The target is the thioredoxin-like protein CXXS1 from the grass family, Poaceae: MEIQQQKGVGNSKVVKVEKEESWDLFVNQASNEGHPVVAHFGASWCVTSLSMNYKFEELAQTHPEILFLYVDVDDVQSVSSKLGVKAMPTFFLIKDKEVVNKIVGANPDEVKKMVDASAESFGVTAPPDIVVE

The starting binder is a nanobody (VHH): QVQLVESGGALVQPGGSLRLSCAASGFPVSSAYSRWYRQAPGKEREWVAGMRGVDGFTSYEDSVKGRFTISRDDARNTVYLQMNSLKPEDTAVYYCNVRYGRDYWGQGTQVTVSS

Predicted complex (target, then binder):
């Protein structure tokens, strides 16, 4: 039940994951909606992780077909442990609940390439020319 | 069974407004990626607007930004496209598309902007 959820209002387009249950819900719903997920695992004490925040937000604003998540590894340790995050920042590309790409380190060009390739490979099924049988 | 039924298409004068509806059944629209497409005669179908279910993020094709608004009513399980300041080039069949595991399409509703 949603009491005060507003739709279509975005300050930031990067969704912060507050706990493991939210991670599971976001990844599962993204799979149902057909969104690739790009997740940034970082920490507030990590300068190189913080340096990526602006670029990550820029990518999120320009790729509405992709769900962008931020996970603070100290706040959601179970998820970062499951995914084997050893260094920050780490970025994952997830399609249909499966990790399909990983970038370790603050490399904005590599993250952009991963995001752009995901968007280009994500197609919209056209309606059939012949409607119903 | 998943069904999408569009309605609200009409003949309207330039500068006018219409609201299209896409009534969904078989799944909650709040759990789906909702989109509007349109196809003018002799042209390829083009994306118009989208709304993510997961966070409500909306996006628009450049030529409709500021004139069209996608929204949804979760209690009625319906997606809307409010179209303002309509122009003759907005004339098209408008299609609702929803992705919920797979793509589902409505039958389309005709919008004609003409004096």

The site of interest on the target includes helix residues F26, Q29, N32 and E33, strand residue L67, and loop residues M1 to Q5, K13, V15, G34, H35, H63 to I66, F122, V124, A126 and P127. Numbering runs sequentially along each chain and follows no antibody scheme. All structures and outcomes here are computed predictions, untested by experiment. Each variant makes one replacement in the binder and is compared with the parent, the best design so far.

Is the variant with A to V at position 32, in CDR1, predicted to bind the target more strongly?

Result: No, it appears to bind more weakly. Valine adds a branched, nonpolar group, but neither the starting binder nor this variant has a reliable placement on the target, so contacts cannot explain the loss.

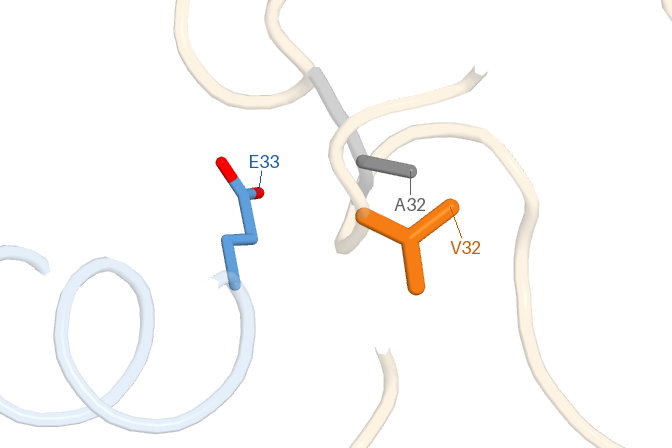
A to V at binder position 32 near target E33, with the old side chain gray, the new one orange and target residues blue. Dashes in these pictures mark polar contacts in a single prediction; the text counts only contacts that most of the models share.

Would R to L at position 99, in CDR3, change how strongly the binder is predicted to bind?

Result: Yes, it is predicted to bind more weakly. Leucine removes a positive charge and the ability to donate side-chain hydrogen bonds. Both poses are uncertain, so no particular contact can be blamed.

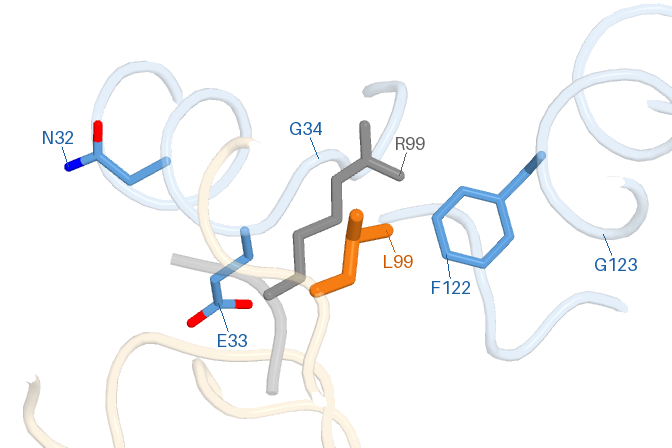
R to L at binder position 99, with target N32, E33, G34 and F122.

How does predicted affinity respond to S to L at position 59, in CDR2?

Result: Predicted affinity falls. A small hydroxyl side chain becomes a larger, greasy one, and the binder still has no dependable pose from which to read a cause.

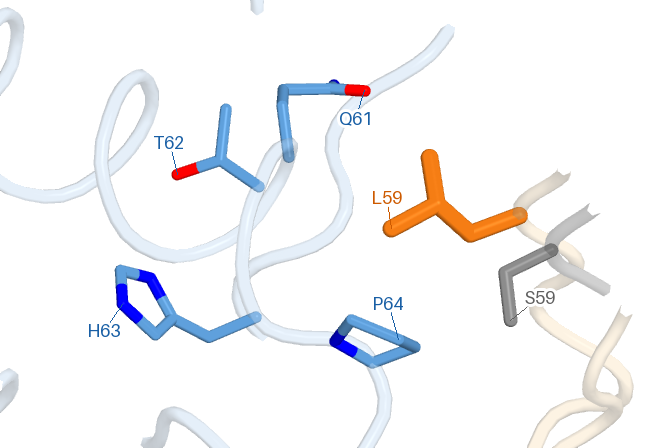
S to L at binder position 59, with target Q61 through P64.

Is the variant with R to F at position 99 predicted to bind more strongly?

Result: No, it appears to bind more weakly, and its placement remains unresolved. Phenylalanine and leucine both take away the charge, which hints that this position prefers a basic side chain.

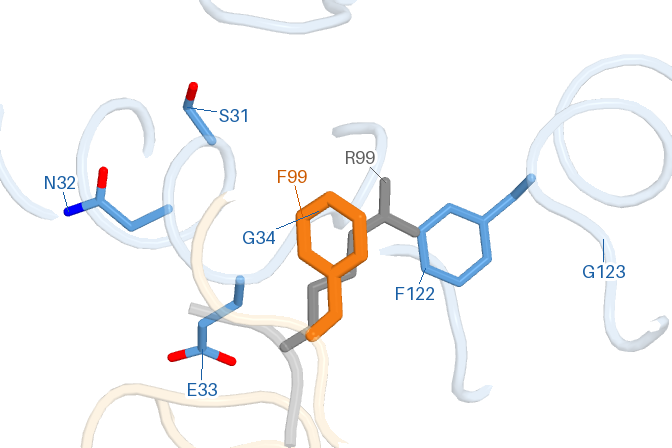
R to F at binder position 99, with target S31 through G34 and F122.

Would S to D at position 31, in CDR1, alter predicted binding?

Result: Yes, it is expected to be weaker. Aspartate brings a negative charge to the loop, but with no trustworthy pose before or after, the reason stays open.

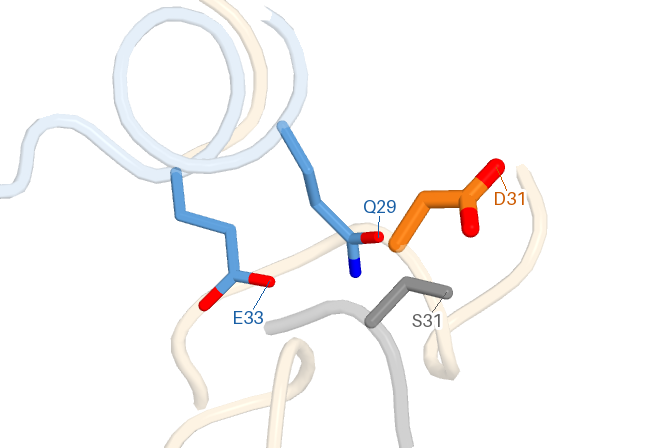
S to D at binder position 31, with target Q29 and E33.

What happens to predicted affinity with S to D at position 59?

Result: Predicted affinity falls. A short acid does no better against serine than nonpolar leucine does, and again the interface is too uncertain to interpret.

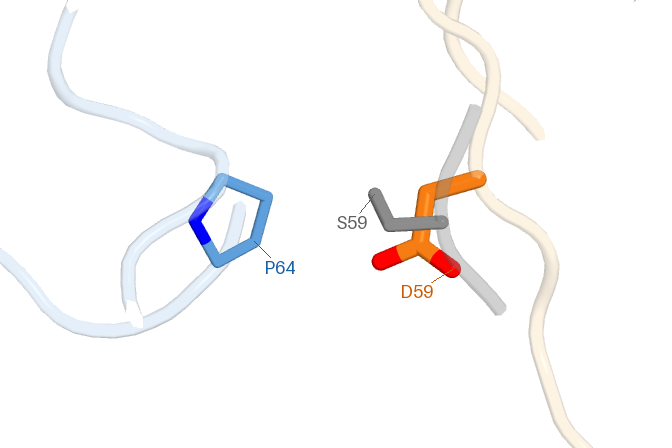
S to D at binder position 59, with target P64.

Is the variant with V to W at position 54, in CDR2, predicted to bind more strongly?

Result: No, it appears to bind more weakly. Tryptophan offers more nonpolar surface but needs much more room. Bulk is a possible cause, though neither design settles into a pose that could show it.

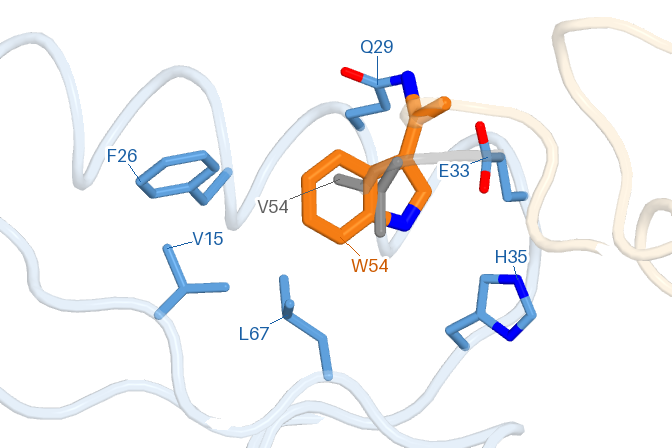
V to W at binder position 54, with target V15, F26, Q29, E33, H35 and L67.

Would S to M at position 59 make a difference to predicted binding?

Result: Yes, the model has it binding more weakly, still without a credible pose. Leucine, aspartate and methionine differ in chemistry but are all larger than serine, so space may be limited here.

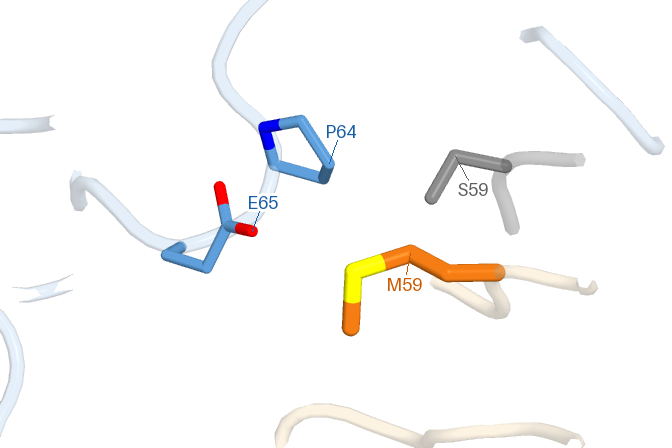
S to M at binder position 59, with target P64 and E65.

How does predicted affinity change with G to Q at position 56, in CDR2?

Result: Predicted affinity rises sharply, and this variant becomes the parent. The binder now adopts a credible pose, yet Q56 makes no consistent contact with the target. Direct contacts therefore do not explain the gain. Glycine leaves a backbone unusually flexible, so replacing it may steady CDR2 in a shape that suits the site.

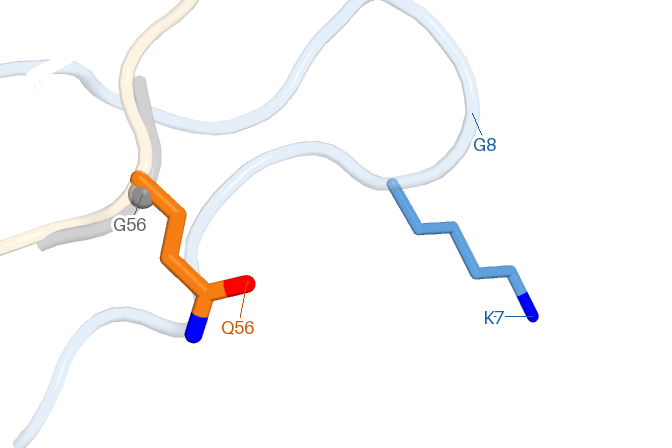
G to Q at binder position 56, with target K7 and G8.

Is the variant with R to V at position 35, at the end of CDR1, predicted to bind more strongly?

Result: No, it appears to bind far more weakly. Binder R35 has no lasting target contact in the parent, yet with valine the pose becomes unreliable. The arginine may support the nanobody's own binding surface, although the contacts cannot confirm this.

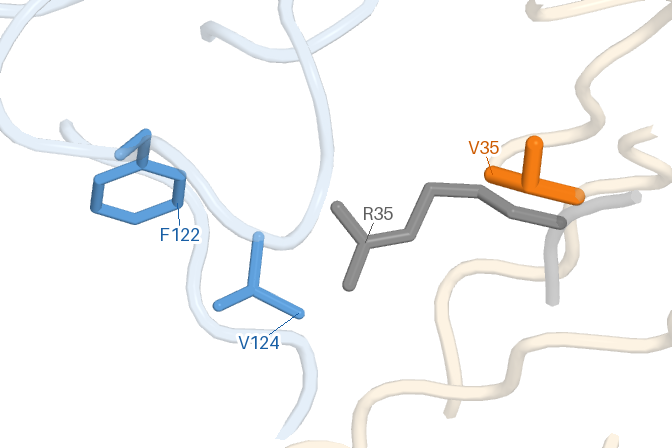
R to V at binder position 35, with target F122 and V124.

Would F to S at position 57, in CDR2, change predicted binding?

Result: Yes, it is predicted to be stronger, and the replacement joins Q56 in the parent. Binder F57 lies against target K13 and P64, whereas S57 hydrogen-bonds to K13. The pose shifts, the backbone of binder T58 also gains a hydrogen bond to K13, and binder R99 loses touch with target G34. A small polar side chain probably lets the loop meet the lysine more favorably than a bulky ring does.

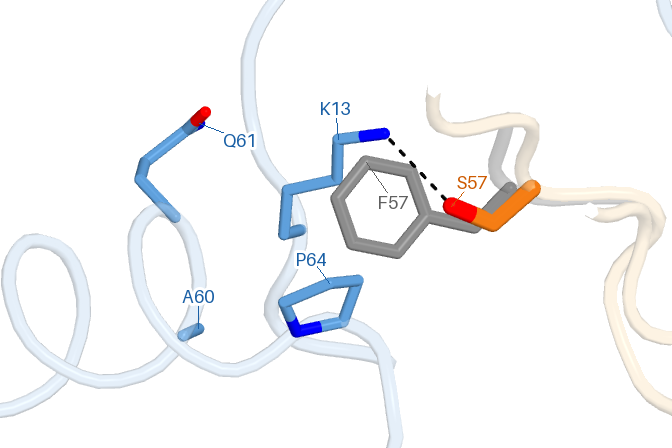
F to S at binder position 57, with target K13, A60, Q61 and P64.

What does R to F at position 52, in CDR2, do to predicted affinity?

Result: Predicted affinity falls steeply, and the pose is no longer dependable. Binder R52 rests against target H35 and L67 and hydrogen-bonds to the backbone of P64 and I66. Arginine can reach backbone carbonyls and donate to them. Phenylalanine cannot, which likely removes an anchor.

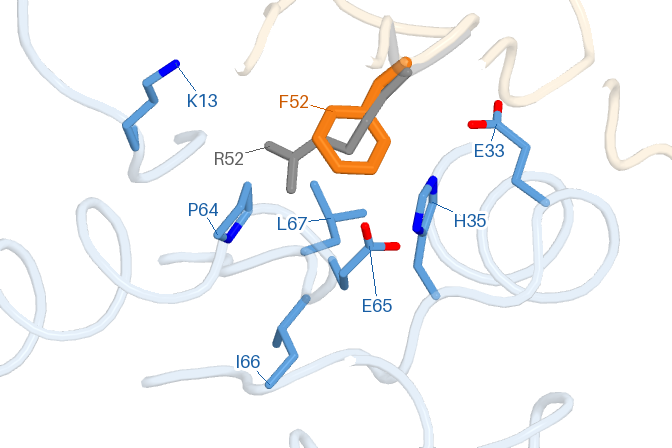
R to F at binder position 52, with the variant laid onto the parent's pose beside target H35, P64, I66 and L67.

Is the variant with R to K at position 99 predicted to bind more strongly?

Result: No, it appears comparable, so the parent keeps R99. Arginine touches target E33. Lysine touches E33 and G34, and binder Y37 picks up contact with target F122, without a net benefit. Together with the leucine and phenylalanine results from the starting background, this suggests that a long, positive side chain suits the spot beside acidic E33, though no salt bridge is seen.

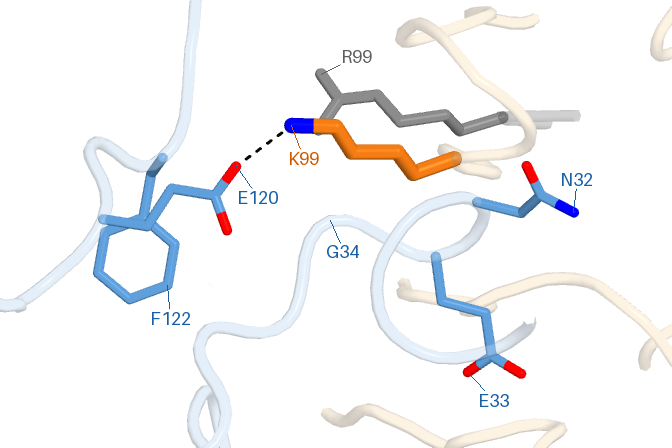
R to K at binder position 99, with target N32, E33, G34 and F122.

Would G to E at position 101, in CDR3, affect predicted binding?

Result: Yes, it is expected to be stronger, and E101 is carried forward. Glycine forms a backbone-to-backbone hydrogen bond with target N32. Glutamate keeps that bond and also nestles against N32, while binder R99 regains contact with target G34. The added packing plausibly accounts for the gain, and nothing shows that the negative charge itself matters.

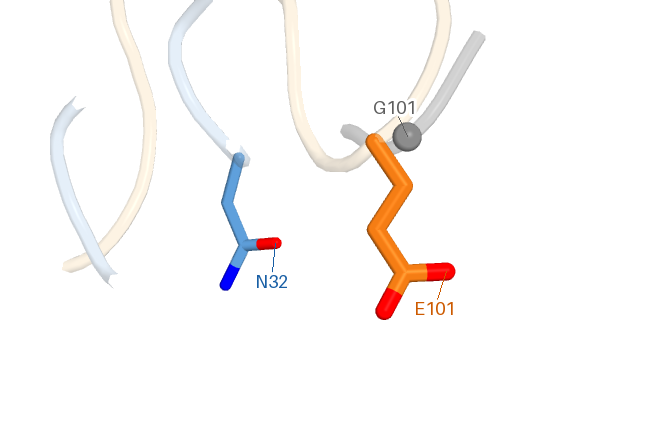
G to E at binder position 101, with target N32.

How is predicted affinity affected by V to Y at position 54?

Result: Predicted affinity drops heavily, and the variant has no reliable pose. Binder V54 sits among target F26, Q29, E33 and L67, with its backbone hydrogen-bonded to E33. Tyrosine here and tryptophan earlier both lose to valine, suggesting a snug recess that takes a small nonpolar group but not a large ring.

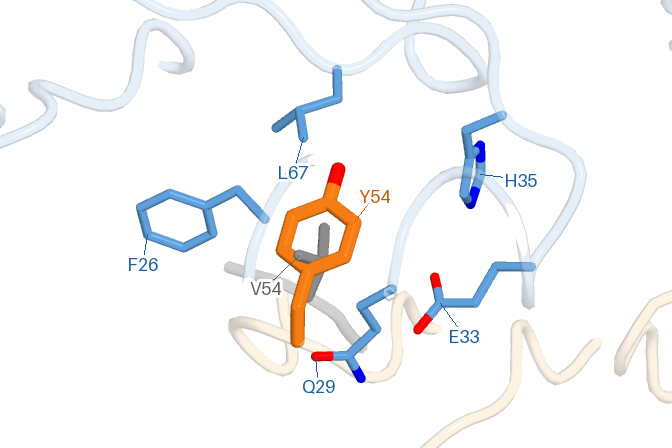
V to Y at binder position 54, with target F26, Q29, E33, H35 and L67.

Is the variant with S to G at position 59 predicted to bind more strongly?

Result: No, it appears to bind far more weakly. Binder S59 leans on target P64, while glycine keeps no stable contact. The pose shifts, and the binder loses its hold on the target's N-terminus: the salt bridge from binder R19 to target E2 goes, as do the contacts of binder M51 with target Q4 and binder Q56 with target I3. Since larger residues also fare worse in the starting background, serine may be just big enough to brace against P64 without crowding it.

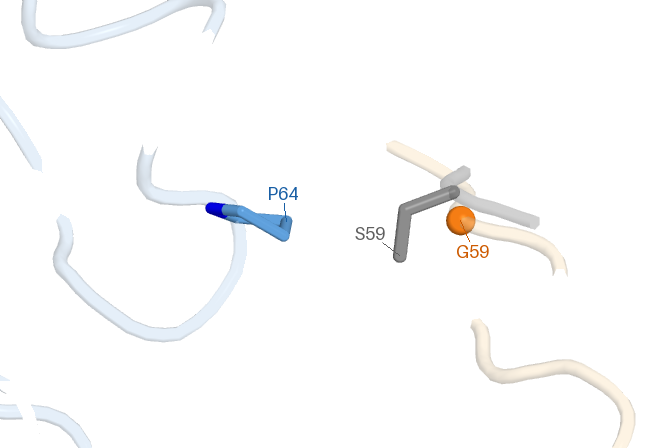
S to G at binder position 59, with target P64.

Would D to N at position 55, in CDR2, shift predicted binding?

Result: Yes, it is predicted to be much weaker, and the pose becomes uncertain. Binder D55 touches target V15, a contact that does not explain why a similarly sized amide does so poorly. The negative charge may help shape the loop or attract nearby target K13, but both ideas are inferences.

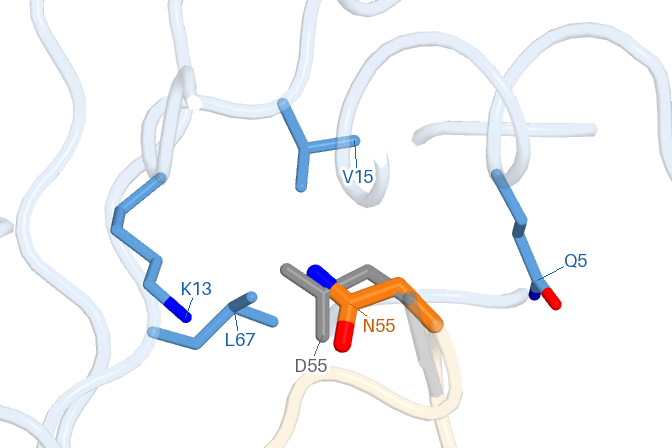
D to N at binder position 55, with target Q5, K13, V15 and L67.

The best design overall carries G to Q at position 56, F to S at position 57 and G to E at position 101. It is predicted to bind far more strongly than the start, with an interface modelled at moderate confidence.

Its sequence is: QVQLVESGGALVQPGGSLRLSCAASGFPVSSAYSRWYRQAPGKEREWVAGMRGVDQSTSYEDSVKGRFTISRDDARNTVYLQMNSLKPEDTAVYYCNVRYERDYWGQGTQVTVSS

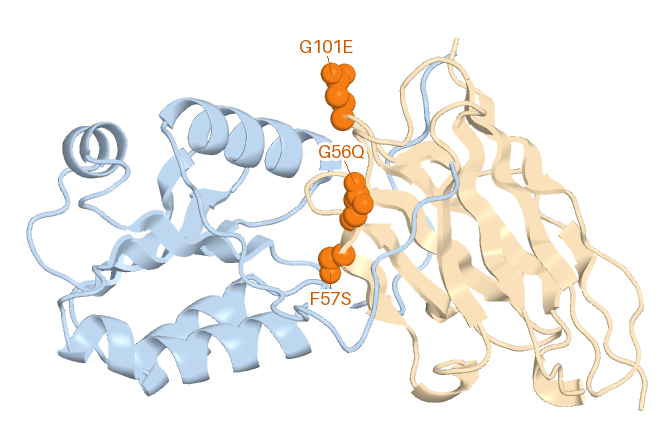
The whole final complex, with the target pale blue, the binder pale orange and the side chains that differ from the start as orange spheres.

For this target, the predictions favor an interface carried mainly by CDR2. They favor arginine at binder position 52 to reach the backbone of target P64 and I66, compact valine at 54 against target F26 and L67, and aspartate at 55. Glutamine is preferred to glycine at 56, small polar serine at 57 meets target K13, and serine at 59 rests on target P64. In CDR3, they favor a basic residue at 99 beside target E33 and glutamate at 101 against target N32. The framework also contributes in the model, although these positions are untested: binder R19, S71 and R72 hold target E2 and I3, while binder W47 and W105 meet the target's C-terminal stretch.

The predictions argue most strongly against aromatic rings at binder positions 52 and 54, asparagine at 55, glycine at 59 and valine in place of R35, even though that arginine has no regular target contact. More tentatively, because the poses are uncertain, they disfavor larger residues at 59, nonpolar ones at 99, aspartate at 31 and valine at 32.